# Replacements in a nanobody against tetracycline repressor protein class D

The surface that the nanobody covered on tetracycline repressor protein class D combined a helical patch of aromatic and aliphatic side chains, nearby acidic residues, and a loop rich in proline and lysine near the N terminus.

Target sequence: MAAKPGGKKQPKPGKLPRPSREPRSEPPLSLERIVATAVELLDTQGIDGLTMRRLADRLGSGVMSLYWHVDNKEDVFDLALDKVLESRAPPEKAKPQGWREEAVYVLEDWRASMLRHPWSASLLPRRALGPNILGRLELLANTLSKAGVADADLNVAIWSLWNHVMGSTITRASFDMSDDDRAAAQQRLTSLSERYPKIERSRLLLDNDWDGTFRKGLDYLLDGLAPIR

Starting nanobody: DVQLVESGGGLVQAGGSLRLSCAASGFTFSRHVMYWGRQAPGKGREWVSGINPAGDATAYASSVKGRFTISRDNAKNTLYLQMNNLKPEDTALYYCARRRDVEKQEFYWGQGTQVTVSS

The predicted pose of the binder on its target:
Amino acid sequence: MAAKPGGKKQPKPGKLPRPSREPRSEPPLSLERIVATAVELLDTQGIDGLTMRRLADRLGSGVMSLYWHVDNKEDVFDLALDKVLESRAPPEKAKPQGWREEAVYVLEDWRASMLRHPWSASLLPRRALGPNILGRLELLANTLSKAGVADADLNVAIWSLWNHVMGSTITRASFDMSDDDRAAAQQRLTSLSERYPKIERSRLLLDNDWDGTFRKGLDYLLDGLAPIR
Amino acid sequence: DVQLVESGGGLVQAGGSLRLSCAASGFTFSRHVMYWGRQAPGKGREWVSGINPAGDATAYASSVKGRFTISRDNAKNTLYLQMNNLKPEDTALYYCARRRDVEKQEFYWGQGTQVTVSS
Repeated sequence: MAAKPGGKKQPKPGKLPRPSREPRSEPPLSLERIVATAVELLDTQGIDGLTMRRLADRLGSGVMSLYWHVDNKEDVFDLALDKVLESRAPPEKAKPQGWREEAVYVLEDWRASMLRHPWSASLLPRRALGPNILGRLELLANTLSKAGVADADLNVAIWSLWNHVMGSTITRASFDMSDDDRAAAQQRLTSLSERYPKIERSRLLLDNDWDGTFRKGLDYLLDGLAPIR
Repeated sequence: DVQLVESGGGLVQAGGSLRLSCAASGFTFSRHVMYWGRQAPGKGREWVSGINPAGDATAYASSVKGRFTISRDNAKNTLYLQMNNLKPEDTALYYCARRRDVEKQEFYWGQGTQVTVSS
């Protein structure tokens, strides 16, 4: 027999009228504008470039007007991260057919979003998951269930695919070797080929098809998941 | 659960002063913007003042600017409103508020404390 909670409910939520009477540029300050401007600052100046004062300055507003919409910088990071990870529906002509094409679309769309906003790969592991991120994970879970992945295996399957997206994104976003540096690194590997013949012959340091490598790695993982009992 | 409990209201003569307090619990007080609002008899709620988490940015409704001072003590989880030079039109139920939902712009409200300013 469950015990019934006692006491009165909390007061109902309500609106608080906005502070009035500031001279204004158009358009008025909104949460949407704040988040969009935060994404611009993050894209151009990185994580360290986002401060509440810089954000207010860029918006042409006072800092307290900004605080009317958000409580702190961490709220802004969370909203910006979730905004840039909003999934995109496939074009009608390219709509996935079957679970495998759905999985590929979902994970490639996710990777593309993170590559457009490289700071997101640094933030996502440390942040609360917003509705857009949770929506991607739920869509992936539904797709894996269509593939026959049992509920008991969804945790491992989702994290395996998550790790593939995150690892490939972080590696791609961090890569900054010039063609000359890569060639020099391969030449050093060639001088060691008696010790490391397989990786020397693979041309590991020269042939960087990032998109192809991600897709083939994804195929390996999806092959391992299907058929699943 | 979020709890906001106001105190310090009362009856005061015009020109007098009161200091309101709001004791907060059930959340990390130091991470939130806090607000004071009021509701006069027969009128809608109106915003009075707000203060950022660090306490170094504040704003006031024009009707109270220069007379009221918002402050906070994050170690005590307490919000304050010092009200000076009170006027009869300041008579209202005063309550503190905290944002509940950033996207919906909804707030939790306390029960309020009555301030009555006699002429």

All structures and effects on binding were computed, so they are plausible estimates and not measurements. Residues are numbered sequentially along each chain, not by an antibody scheme.

## Design 1: N52I

Binder N52, in CDR2, rested against target Y67. If N52I was made, the prediction ran, the nanobody would bind better.

Isoleucine kept that contact and also reached target M64. A nonpolar side chain plausibly suited this methionine and aromatic ring, at least in the starting interface. N52I was carried forward.

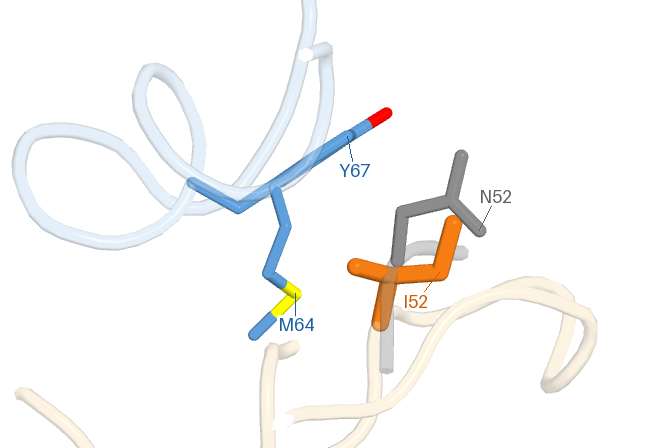
N52I beside target M64 and Y67, with the old side chain gray, the new one orange and target residues blue. The close-ups each come from a single predicted structure, whose polar contacts are dashed; the text counts only contacts that most of the models share.

## Design 2: R99Y

Binder R99, in CDR3, hydrogen-bonded to the backbone of target Y67 and W68, lay against H69, V70 and D71, and formed a salt bridge with D71. R99Y gave what was predicted to be a far poorer binder than the running best.

Tyrosine kept both hydrogen bonds and touched target W68 and D71, but lost the salt bridge and the packing against H69 and V70. Neighboring contacts also rearranged. Removing the positive charge beside D71 was probably much of the cost, and R99 stayed.

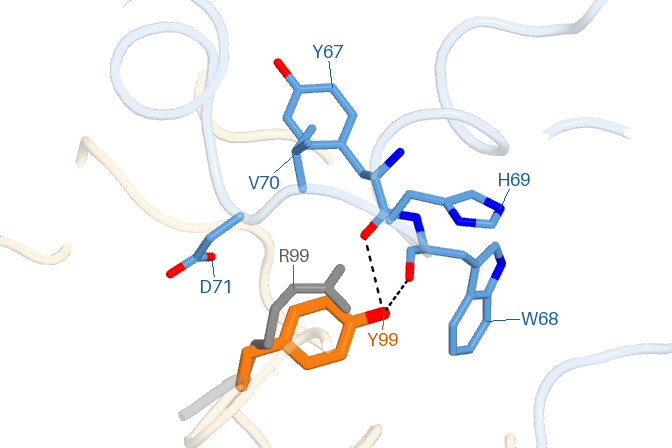
R99Y with target Y67, W68, H69, V70 and D71.

## Design 3: Y35W

Binder Y35, in CDR1, touched target L16 and W68 and hydrogen-bonded to the backbone of Y67. Should Y35W be adopted, the target was expected to be held more tightly.

Tryptophan gave up the hydrogen bond but added target M64 to the existing contacts, while binder V102 gained target D75. The larger ring's nonpolar surface seemed to outweigh the lost bond. Y35W joined the running best.

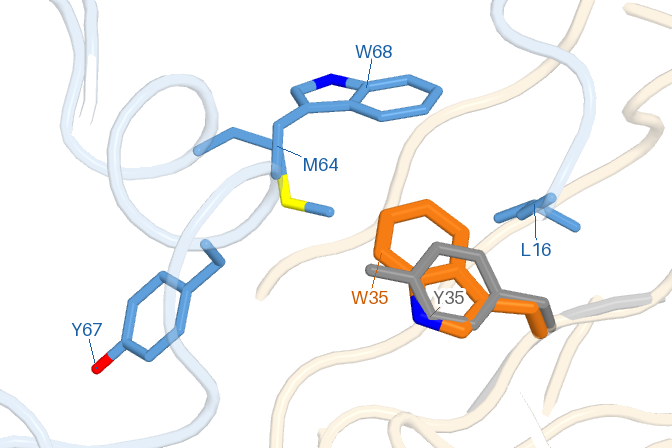
Y35W among target L16, M64, Y67 and W68.

## Design 4: Q105N and F107S

In the binder's CDR3, Q105 hydrogen-bonded to the backbone of target H69. Binder F107 lay against target K15 and L16 and shared a backbone hydrogen bond with G14. Versus the running best, Q105N with F107S was predicted to bind far worse.

The nanobody could not be placed reliably, leaving no new contacts to interpret. A shorter amide and a missing aromatic ring could each have hurt, but this design did not separate them. Neither replacement was kept.

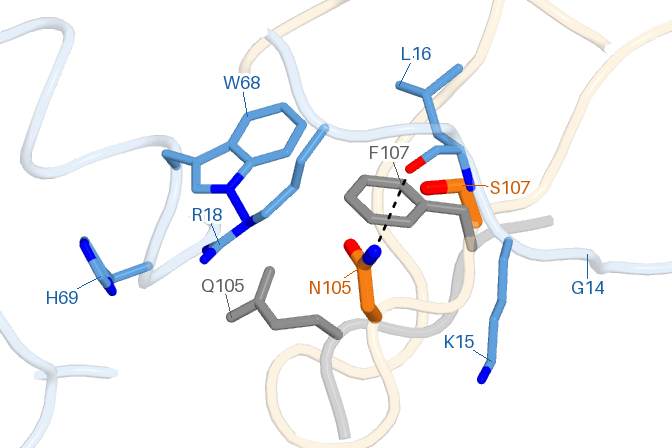
Q105N and F107S with target G14, K15, L16, R18, W68 and H69.

## Design 5: K104Q

Binder K104, in CDR3, only grazed target K15. Once K104Q was made, the modelled grip was about as tight as that of the running best.

Glutamine made equally little contact, which suggested that the two lysines had not repelled each other appreciably. K104 was retained.

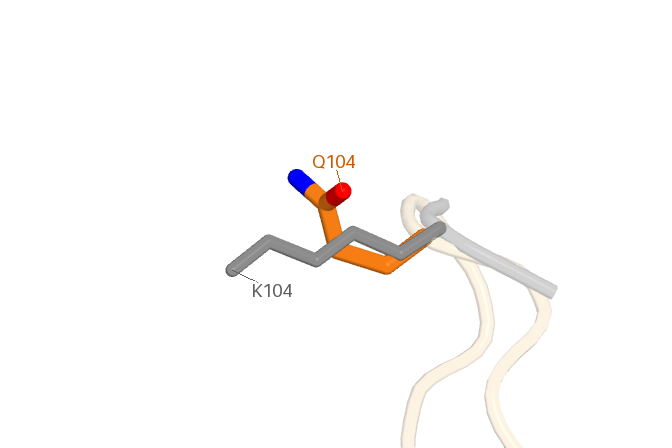
K104Q, with no target residue near enough to be drawn.

## Design 6: W35Y and K104L

Binder W35 contacted target L16, M64 and W68, while binder K104 sat at the fringe near target K15. My read of the prediction for W35Y with K104L was a probable loss in affinity.

Tyrosine recovered its hydrogen bond to the target Y67 backbone but lost M64, and leucine made a backbone hydrogen bond to target K15. Design 3 made the loss of tryptophan the likelier cause, although K104L was never tested alone. Both were dropped.

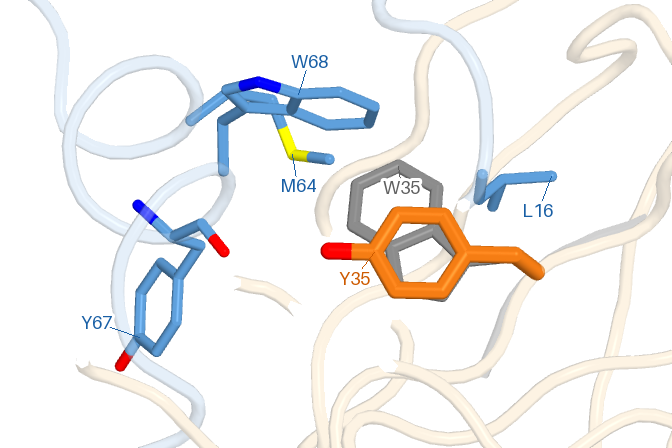
W35Y among target L16, M64, Y67 and W68.

## Design 7: Q105N

Binder Q105, which bonded to the backbone of target H69, was now replaced alone. If Q105N was made, binding was predicted to be worse.

Asparagine, one methylene shorter, lost that bond and only skimmed target G14, K15, R18 and W68. Binder R99 also lost a hydrogen bond to the target V70 backbone, though binder W109 gained target K12. Glutamine's reach apparently mattered, and it stayed. The larger loss in design 4 implied that F107S had done further harm.

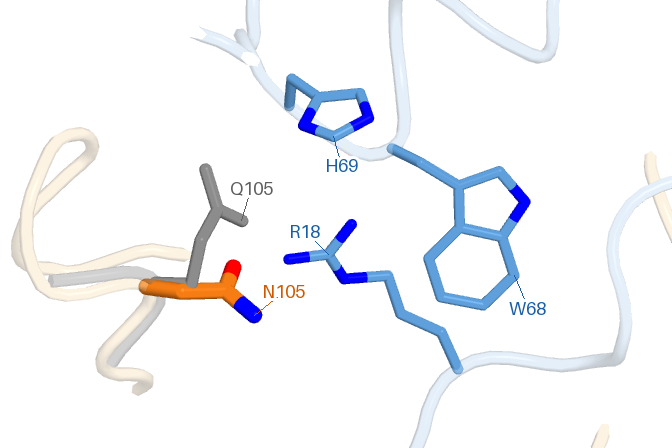
Q105N near target R18, W68 and H69.

## Design 8: R31K

Binder R31, in CDR1, hydrogen-bonded through its backbone to target N72. With R31K, the binder was computed to be on par with the running best.

Lysine preserved both the bond and the positive charge, and a backbone contact presumably depended little on the side chain's tip. R31 remained.

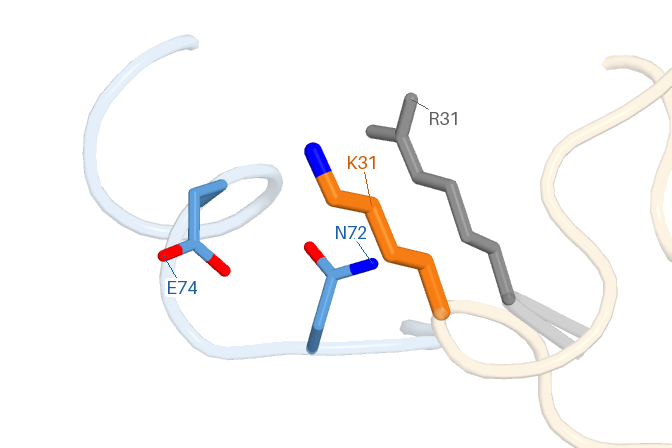
R31K near target N72 and E74.

## Design 9: H32Y and E103R

Binder H32, in CDR1, touched and hydrogen-bonded to target D71, and binder E103, in CDR3, leaned on target L79. Should H32Y and E103R be adopted, a tighter hold on the target was predicted.

Arginine kept L79, reached target P131 and formed a salt bridge with target D82. Tyrosine stayed against D71 without the hydrogen bond, while the backbone of binder V33 gained one to that aspartate. Reversing a negative charge beside an acidic helix was an attractive explanation, but neither replacement was isolated. Both were carried forward.

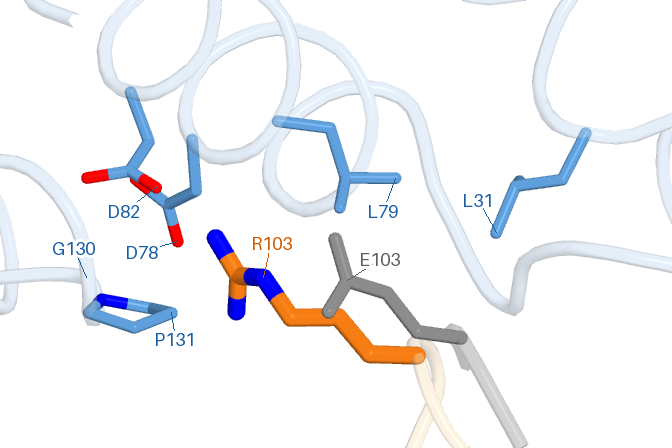
E103R with target L31, D78, L79, D82, G130 and P131.

## Design 10: V33R

Binder V33, in CDR1, nestled against target Y67 and D71, with its backbone bonded to D71. Versus the running best, V33R bound far worse in the prediction.

No dependable binding arrangement emerged. Arginine may have been too bulky for the space that valine filled, despite the acidic neighbor. V33 was kept.

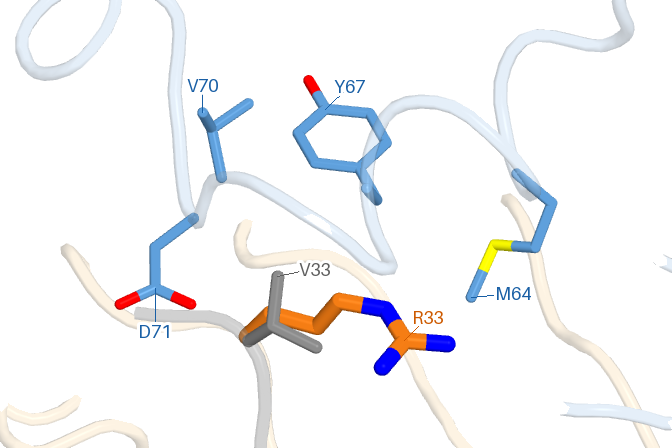
V33R with target M64, Y67, V70 and D71.

## Design 11: R100I

Binder R100, in CDR3, had no consistent contact with the target in the running best. Once R100I was made, the nanobody was expected to grip about as tightly as before.

Isoleucine found no lasting partner either, which probably explained why so different a side chain mattered so little. The replacement was not adopted.

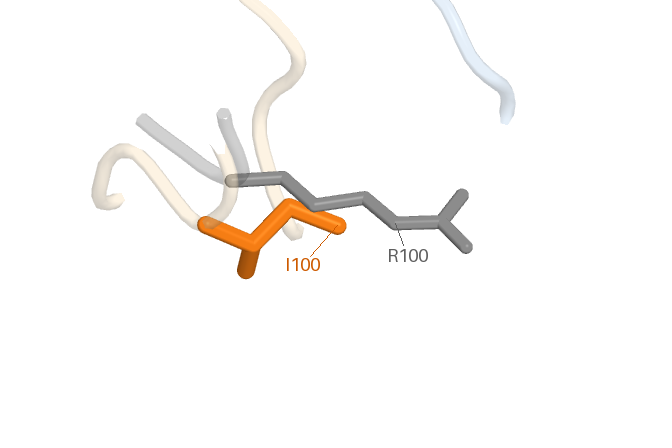
R100I, with no target residue close enough to show.

## Design 12: I52N

Binder I52 lay against target M64 and Y67. I read the computed result for the reversion I52N as probably no real difference in affinity.

Asparagine again touched only Y67, yet the advantage that isoleucine showed in design 1 was no longer evident. The intervening replacements may have made it dispensable, perhaps because binder W35 also covered target M64. I52 stayed in the running best.

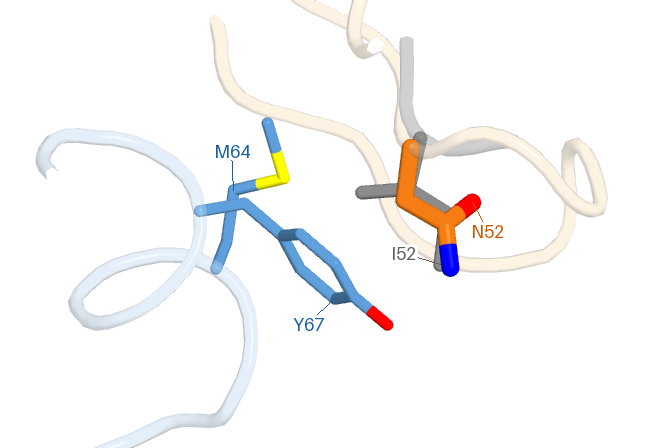
I52N beside target M64 and Y67.

## Design 13: T58I

Binder T58, in CDR2, made only glancing contact with target M64. If T58I was made, the nanobody was predicted to bind equally well.

Isoleucine remained just as marginal, probably too peripheral to bury much nonpolar surface. The nanobody shifted and its framework W109 met target P13, without evident benefit. T58 was retained.

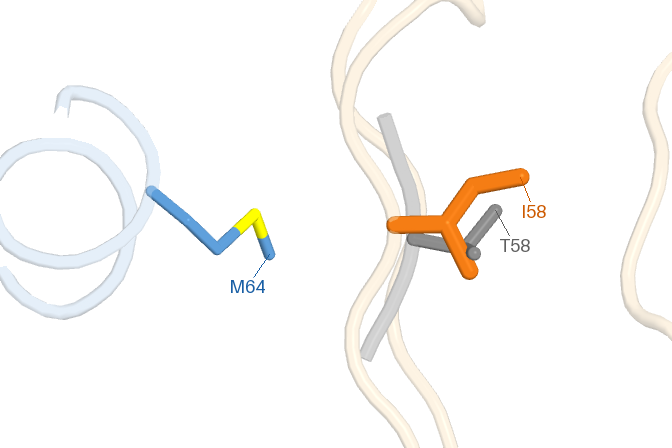
T58I near target M64.

## Design 14: W35L and F107I

In the running best, binder W35 covered target M64 and W68, and binder F107 rested on target L16. W35L with F107I gave a far poorer predicted binder.

Both smaller side chains touched only L16, and the nanobody moved. Binder Y32 and V33 lost their contacts with target D71, while binder D101 came close to that like charge. New contacts from binder V102 to target W68 and H69 did not compensate. The aromatic rings may have helped seat the nanobody, though their separate shares were unresolved. Neither replacement was kept.

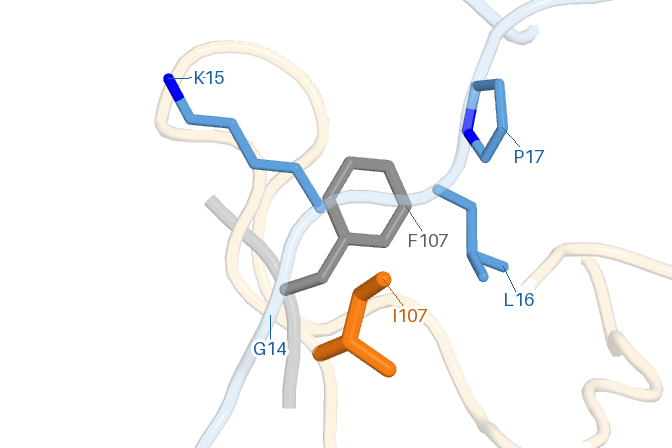
F107I with target G14, K15, L16 and P17.

## The overall best and what the target favored

Design 9 was the overall best. It carried H32Y, Y35W, N52I and E103R and was predicted to bind far better than the starting nanobody, with a confidently modelled interface.

Final nanobody: DVQLVESGGGLVQAGGSLRLSCAASGFTFSRYVMWWGRQAPGKGREWVSGIIPAGDATAYASSVKGRFTISRDNAKNTLYLQMNNLKPEDTALYYCARRRDVRKQEFYWGQGTQVTVSS

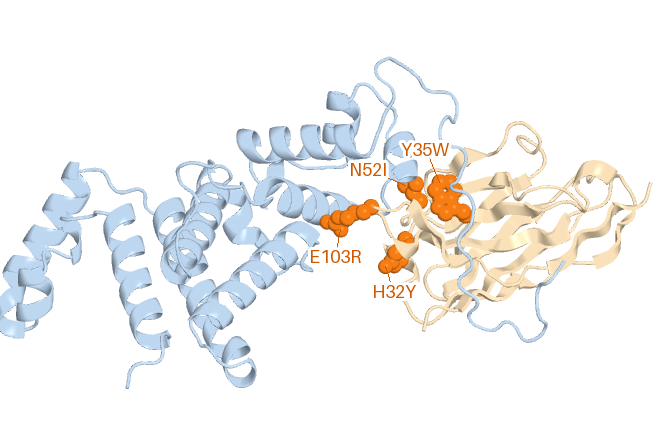
The whole final complex, with the target pale blue, the binder pale orange and side chains that differ from the start as orange spheres.

The predictions favored broad nonpolar coverage of target M64, Y67 and W68. Tryptophan was the best residue tried at binder position 35, while isoleucine at 52 helped early and was dispensable later. Phenylalanine at 107 appeared to suit target L16, although it was only ever replaced alongside another residue.

On the polar side, they favored arginine at binder position 99, pairing with target D71 and bonding to the adjacent backbone, and glutamine at 105, long enough to reach the backbone of target H69. Arginine at 103, facing target D82, was favored together with tyrosine at 32.

The single replacements at binder positions 31, 58, 100 and 104 made little predicted difference. The changes to avoid were trading the charge at 99 for an aromatic ring, shortening 105, putting a long charged side chain in place of the compact valine at 33, and stripping the rings from 35 and 107.